Side-chain replacements in a minibinder for phosphoenolpyruvate--glycerone phosphotransferase

The target is a bacterial phosphoenolpyruvate--glycerone phosphotransferase.

Target sequence: MAFVGIVLISHSSHIAEGTKELIRQVMKEVPIETAGGTDEGEIGTSIEKINAAIEQANQGEGVLLFYDIGSAKMNAEMAIEITGRDDLKLIEAPIVEGSYVAAVEAGMEKNLDEVYQSVTRSFGKKQ

Starting minibinder sequence: PSKEERKARFLRLFDEEYGKTLRQYEKAKAKGDGGENREIMKRLLKELDDADNILEMFFKAVDAN

Computed backbone of the complex, before any changes:
């Protein structure tokens, strides 16, 4: 059984890991991978961690990427560009509540577009 | 999409995110460079520098492919 994967990108490794821990209280099977902090463990992001998390989260059903602030969004877009894949989506939703909803929806075996639309609808993005 | 189209789309993202951080930095700078505000300014300058580096790397990646 394969699910849409989730990648949590944050300047803080603690934010990313804590969000995964929270989701794991209600969703065990959906792949959730984290990319928090720099390679040195400081506040920031790492393109290498993001790429590794995407690969680890991928089960063939696509991957949703969540980010916290600032350059995390830019690094996520760069990772998507570098891979050239068309089954990666960066989502404009709060990293904690949005990824929680995404994990529940993915666990219902919804496809990438269905999960993306559900989260976007829930968090009030224009159009 | 062409290389130019991909770069232009990323530049719009860069301008939006960089602009938000720059405005935060200018507000912090107006308060002065003492104490905790100095650390806030350092943090914001690091974000601006990271954004510049990511833009440069993105353009190189697009040009290479």
């Amino acid at each position: 059984m394969a699910f849409v994967g989730i990648v949590l990108i944050s300047h803080s490794s603690h934010i990313a890991e804590g969000t995964k821990e929270l989701i794991r209280q209600v969703m065990k099977e959906v792949p959730i991978e984290t990319a928090g902090g720099t390679d040195e463990g400081e506040i920031g992001t790492s393109i290498e961690k993001i790429n590794a998390a995407i690969e680890q989260a991928n089960q063939g059903e696509g991957v949703l990427l969540f980010y916290d602030i600032g350059s995390a969004k830019m690094n996520a877009e760069m990772a998507i560009e570098i891979t050239g894949r068309d089954d990666l989506k960066l989502i404009e939703a709060p990293i904690v509540e949005g990824s929680y909803v995404a994990a529940v929806e993915a666990g219902m075996e919804k496809n990438l577009d269905e999960v993306y639309q559900s989260v976007t609808r829930s968090f009030g993005k224009k159009q | 999409p062409s290389k130019e189209e991909r770069k232009a789309r990323f530049l719009r993202l860069f301008d939006e995110e960089y602009g938000k951080t720059l405005r935060q930095y200018e507000k912090a700078k107006a308060k002065g460079d003492g104490g905790e505000n100095r650390e806030i300014m350092k943090r914001l300058l690091k974000e601006l520098d990271d954004a510049d580096n990511i833009l440069e790397m993105f353009f190189k990646a697009v040009d290479a492919n």

Every structure and binding outcome here is a computed prediction, with no measurement behind it.

Carrying Glu17→Tyr, the first candidate is probably a weaker binder than the starting design, which remains the incumbent, or best so far. Glu17, in the binder's first helix, lies against target Lys73 and Met74 and forms a salt bridge with the lysine. The tyrosine variant cannot be placed reliably on the target, so its contacts are unknown, but losing the negative charge is a plausible cost.

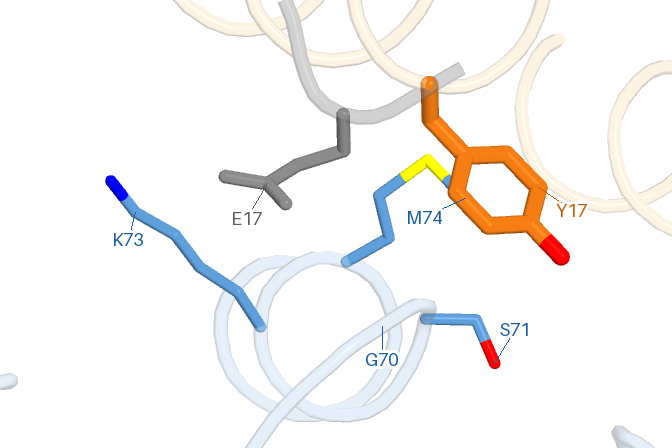
Glu17→Tyr near target Gly70, Ser71, Lys73 and Met74, with the old side chain in gray, the new one in orange and target residues in blue. Throughout, dashed lines are the polar contacts of just the one model drawn; the discussion ignores those that don't recur across predictions.

The Phe10→Trp + Leu13→Tyr variant is predicted to bind far worse and is dropped. In the incumbent, both first-helix residues rest on target Met74 and Glu77, and Leu13 also reaches target Lys73. The candidate has no dependable binding geometry. The larger side chains may crowd this patch, though their effects cannot be separated here.

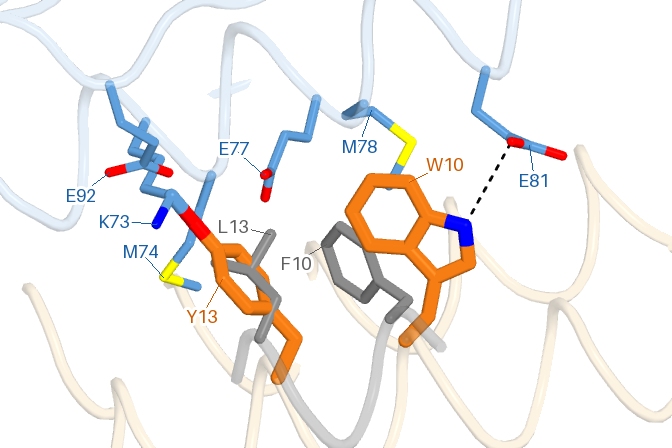
Phe10→Trp + Leu13→Tyr among target residues including Lys73, Met74, Glu77 and Met78.

Against the target, the Phe10→Ile form is expected to perform worse than the incumbent. Isoleucine is still hydrophobic, but it is shorter and branched, and may not cover target Met74 and Glu77 as the flat ring does. The candidate's placement is too uncertain to confirm this, and Phe10 stays.

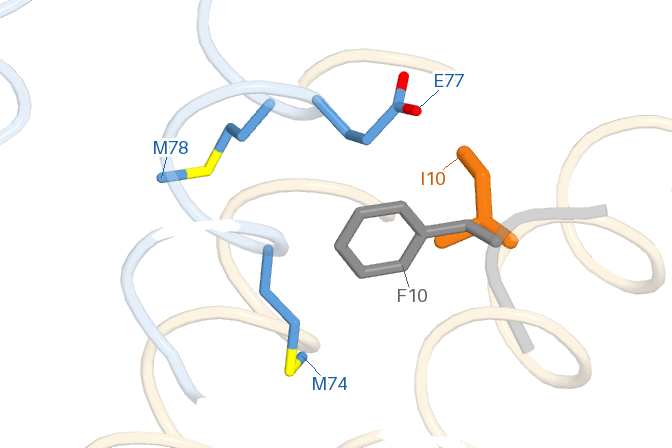
Phe10→Ile, overlaid on the incumbent's pose, with target Met74, Glu77 and Met78.

Assuming the binder acquires Arg6→Tyr, the complex is predicted to be far less stable. Arg6, early in the first helix, forms a salt bridge with target Glu81. No trustworthy arrangement emerges for the variant, but a neutral tyrosine cannot supply that charge pairing, which may explain the loss. The arginine is retained.

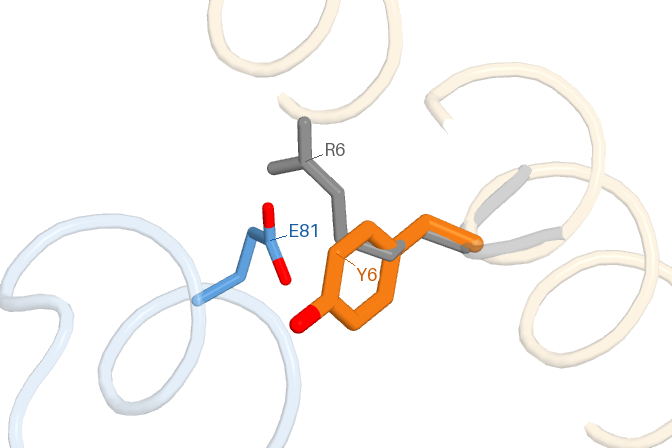
Arg6→Tyr, overlaid on the incumbent's pose, with target Glu81.

With Glu47→Ile, the binder is probably weaker than the incumbent. From the second helix, Glu47 hydrogen-bonds to target His11 and to both the side chain and backbone of target Ser71. Where the candidate sits is unclear, but a hydrocarbon side chain can make none of these bonds, suggesting that the site needs a polar partner.

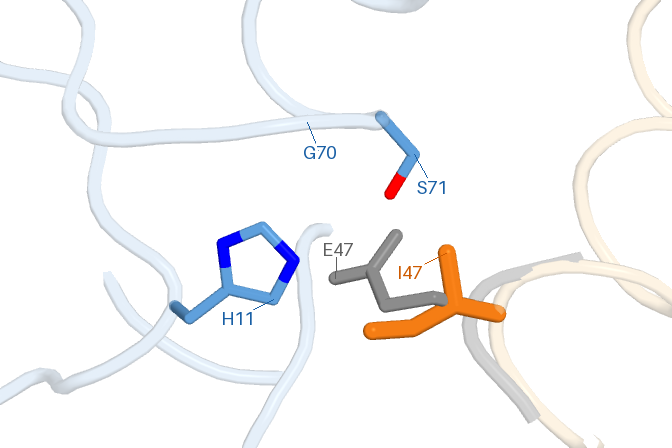
Glu47→Ile, overlaid on the incumbent's pose, with target His11, Gly70 and Ser71.

The Arg43→Phe + Phe58→Tyr variant is a keeper, predicted to bind far better, and becomes the incumbent. Both positions are in the second helix. Binder Arg43 leans on target Ile43, and phenylalanine extends that contact to target His11. Tyr58 preserves the old ring's packing on target Met78 and Glu81 while adding a hydrogen bond to Glu81. Nearby, binder Ile54 loses touch with target Ser71. Broader coverage of the target's loops, the new hydrogen bond, or both could account for the gain.

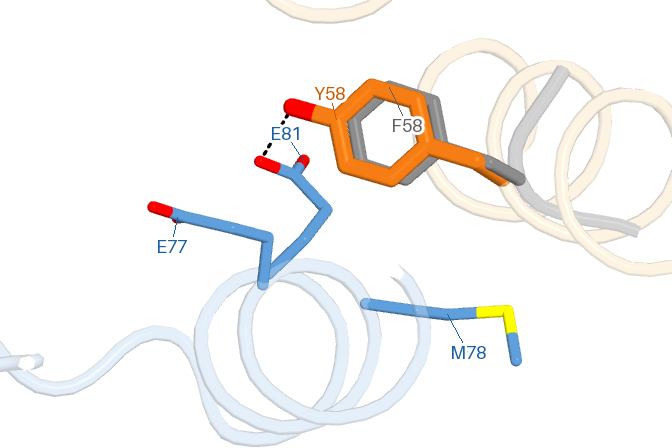
Phe58→Tyr with target Glu77, Met78 and Glu81.

Against the target, the form with Phe10→Trp alone is computed to perform far worse than the new incumbent. Tryptophan touches target Glu77, Met78 and Glu81 but gives up Met74. Binder Leu13 also parts from target Lys73 and Met74, binder Arg9 loses a salt bridge to target Glu77, and binder Lys20 approaches the like-charged Lys73. The bulkier ring seems to displace the first helix.

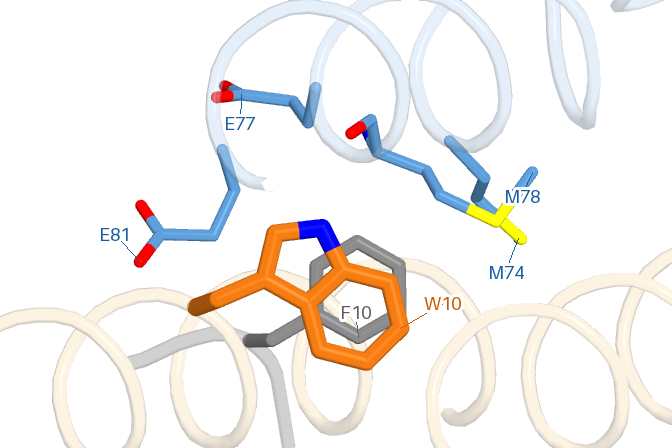
Phe10→Trp with target Met74, Glu77, Met78 and Glu81.

If the binder takes on Glu47→Arg, the complex is expected to be far less stable. The incumbent's glutamate accepts hydrogen bonds at target His11 and Ser71, whereas arginine is a longer, positively charged donor. That mismatch is a likely cause, although the candidate yields no reliable structure of the complex to inspect.

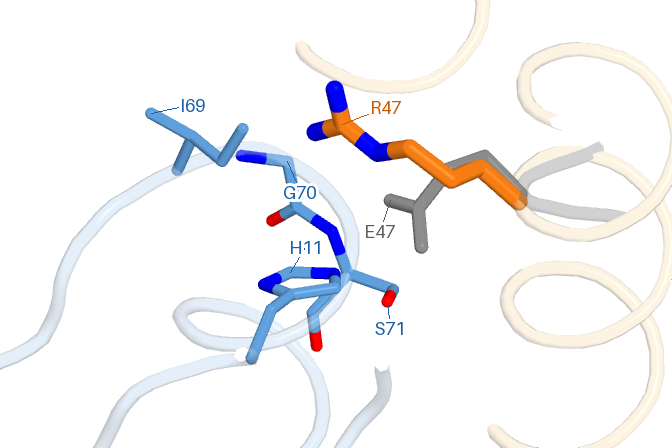
Glu47→Arg, overlaid on the incumbent's pose, with target His11, Ile69, Gly70 and Ser71.

Carrying Leu55→Met + Ala61→Tyr, the binder is probably far weaker than the incumbent. The original second-helix residues only graze target Met74 and Ile82, respectively, and neither replacement finds a lasting contact. Binder Phe10 picks up target Glu81 and binder Val62 picks up target Ile82, but Phe10 and Leu13 both leave Met74, and Leu13 leaves target Lys73. One or both replacements may shift how the helices sit.

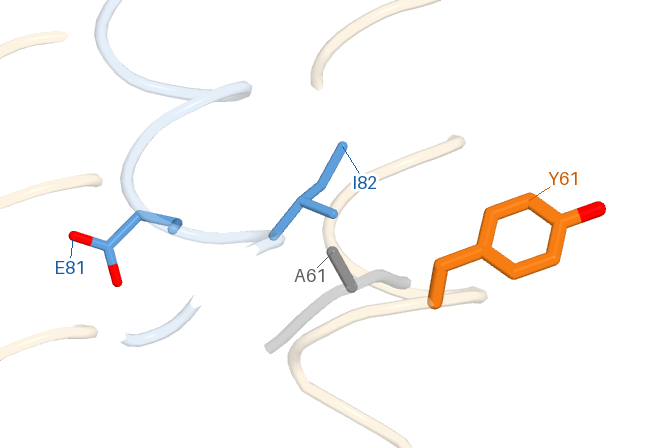
Ala61→Tyr with target Glu81 and Ile82.

The Phe14→Tyr variant is predicted to bind better and is kept as the incumbent. Either ring at this first-helix position lies against target Met74, and with tyrosine, binder Ile54 regains its contact with target Ser71. The added hydroxyl shows no hydrogen bond to the target, so the contacts offer little explanation for the improvement.

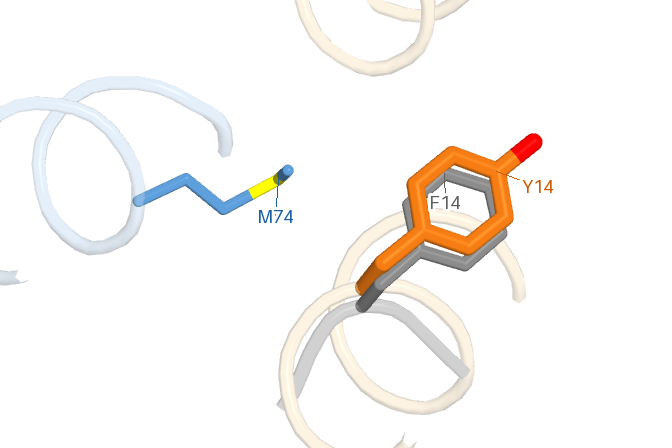
Phe14→Tyr with target Met74.

Against the target, the Glu47→Asp form is expected to perform on a par with the incumbent. Though shorter, aspartate preserves the hydrogen bonds to target His11 and Ser71. Binder Glu17 pairs with target Lys73, while binder Arg9 loses a salt bridge to target Glu81. Set beside isoleucine and arginine, this suggests that the carboxylate matters more than its exact reach. Glu47 stays.

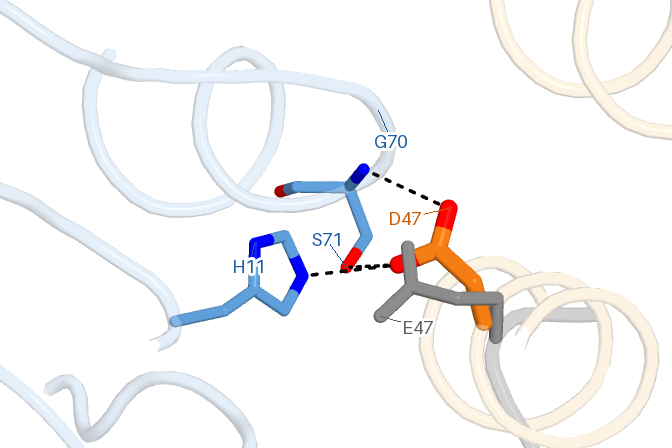
Glu47→Asp with target His11, Gly70 and Ser71.

Assuming the binder acquires Asp50→Tyr, the modelled complex is about as stable as before. Asp50, in the second helix, just brushes target Ser71. Tyrosine hydrogen-bonds to the backbone of target Ile43 and rests on target Gly44, while binder Tyr58 reaches target Ile82. The extra contacts bring no clear benefit, perhaps because fixing a large side chain in place has its own cost, and the incumbent stands.

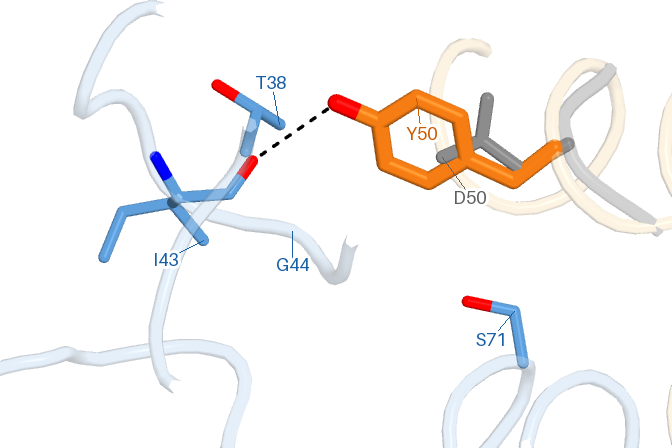
Asp50→Tyr with target Thr38, Ile43, Gly44 and Ser71.

With Tyr14→Glu, the binder is probably weaker than the incumbent. Glutamate still touches target Met74, and binder Glu17 gains its salt bridge with target Lys73, but binder Ile54 slips off target Ser71. An aromatic face likely suits methionine's nonpolar, sulfur-bearing side chain better than a charged group does, even when both make contact.

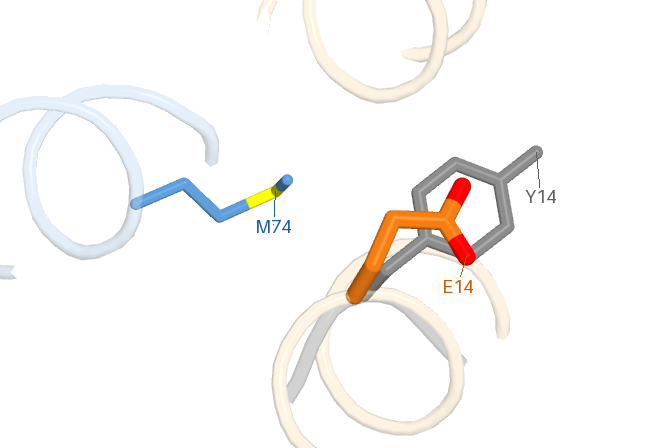
Tyr14→Glu with target Met74.

The Lys20→Arg + Glu47→Arg variant is dropped, with far worse predicted binding. Binder Lys20 has no consistent target partner in the incumbent, while Glu47 holds target His11 and Ser71. The candidate's binding geometry is unresolved. Since Glu47→Arg alone brings a large predicted loss, it could explain this one too, and little can be said about position 20.

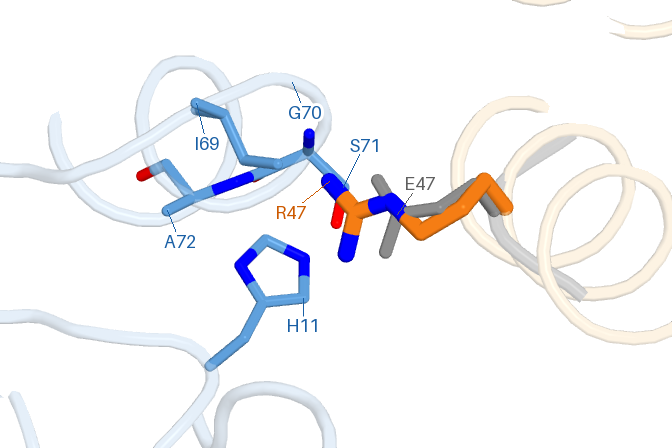
Glu47→Arg, overlaid on the incumbent's pose, with target His11, Ile69, Gly70, Ser71 and Ala72.

Against the target, the Glu16→Ala form is computed to perform much like the incumbent. Glu16, in the first helix, merely skims target Gln127, and alanine makes no persistent contact. Binder Arg9 loses its salt bridge with target Glu81 at no evident cost. Position 16 appears peripheral, and the replacement is not carried forward.

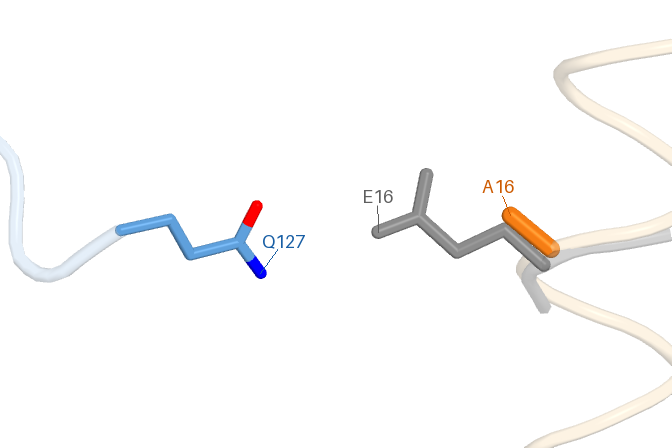
Glu16→Ala with target Gln127.

If the binder takes on Asn65→Gln, the complex is predicted to be more stable, and this candidate becomes the incumbent. Asn65, in the binder's C-terminal tail, has no stable hold on the target. Glutamine carries the same amide one methylene farther out, apparently enough to form its new hydrogen bond to the backbone of target Ile82. Binder Tyr58 also meets Ile82, and binder Glu17 pairs with target Lys73, both of which may contribute.

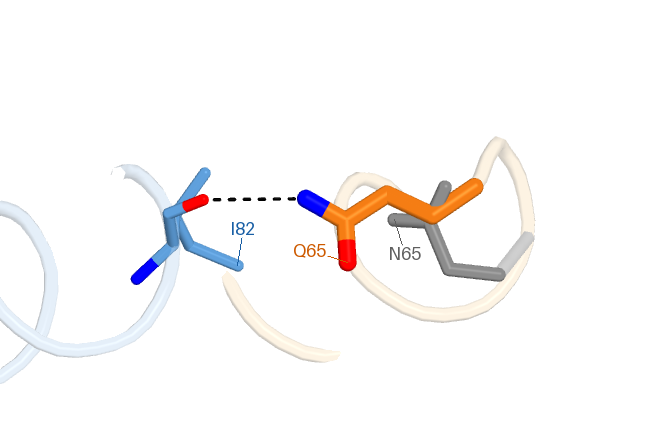
Asn65→Gln with target Ile82.

Carrying Ile54→Asn, the binder is probably far weaker than the incumbent. Ile54, in the second helix, nestles against target Met74, Asn75 and Met78. Asparagine keeps Asn75 but leaves the methionines, hydrogen-bonding to the backbone of target Thr45 and Ile47. Binder Lys46 and Asp50 find polar partners in target Glu42 and Thr45, while binder Phe10 loses Met74 and binder Leu13 loses target Lys73 and Glu77. The binder seems to shift, with new polar bonds failing to repay the lost hydrophobic packing.

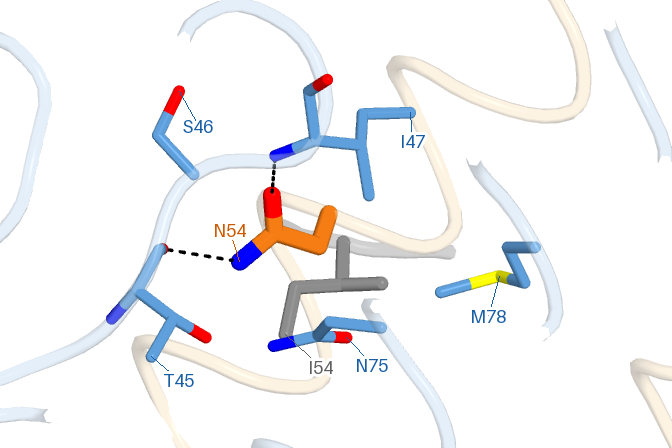
Ile54→Asn, with the old binder overlaid on the new pose, beside target Thr45, Ser46, Ile47, Asn75 and Met78.

The Phe10→Arg variant is expected to bind far worse and is discarded. In the incumbent, Phe10 spans target Met74, Glu77 and Met78. Arginine forms a salt bridge with Glu77 but abandons the methionines, and binder Leu13 loses Met74 too. Together with isoleucine and tryptophan, this points to a site that favors a nonpolar ring of phenylalanine's size.

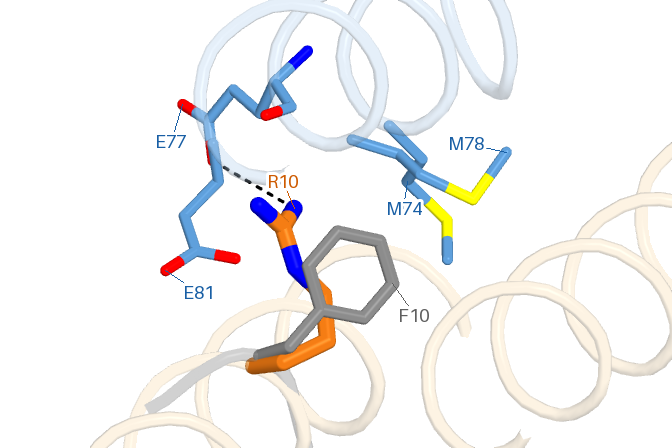
Phe10→Arg with target Met74, Glu77, Met78 and Glu81.

The best design overall carries Phe14→Tyr + Arg43→Phe + Phe58→Tyr + Asn65→Gln. It is predicted to bind far better than the starting design, and its interface is modelled with confidence.

Final sequence: PSKEERKARFLRLYDEEYGKTLRQYEKAKAKGDGGENREIMKFLLKELDDADNILEMYFKAVDAQ

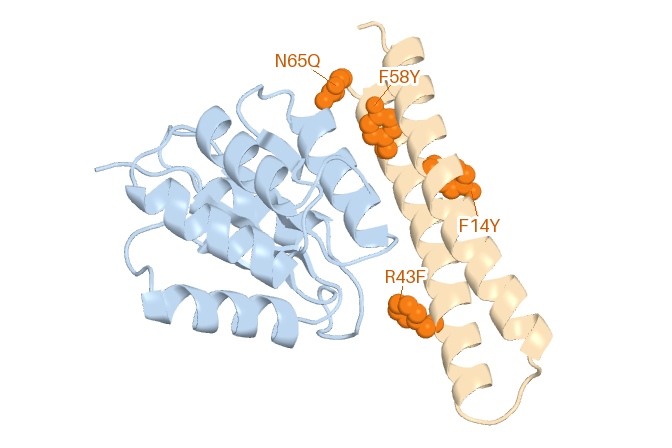
The whole final complex, with the target in pale blue, the binder in pale orange and side chains that differ from the start as orange spheres.

For this target, the predictions favor close hydrophobic coverage of the helical surface around Met74 and Met78. Binder Phe10, Leu13 and Tyr14 supply it from the first helix, and Ala51, Ile54, Met57 and Tyr58 from the second. Among the side chains compared, position 10 does best with phenylalanine, position 14 with an aromatic ring, preferably tyrosine, and position 54 with nonpolar isoleucine.

Around that core, they favor matched polar partners: a positive charge at binder position 6 for target Glu81, a carboxylate at 47 for target His11 and Ser71, and glutamine at 65 for the backbone of target Ile82. Glutamate is also preferred at 17, though its salt bridge to target Lys73 comes and goes between models. Binder Phe43, against the target's loops, and Tyr58, bonded to target Glu81, are favored as a pair.

The predictions argue against enlarging, shrinking or charging binder position 10, putting an acid at 14, making 54 polar, or removing the matching charges at 6 and 17 or the carboxylate at 47. They also disfavor changes that pull Phe10 and Leu13 away from target Met74, even when new contacts appear elsewhere.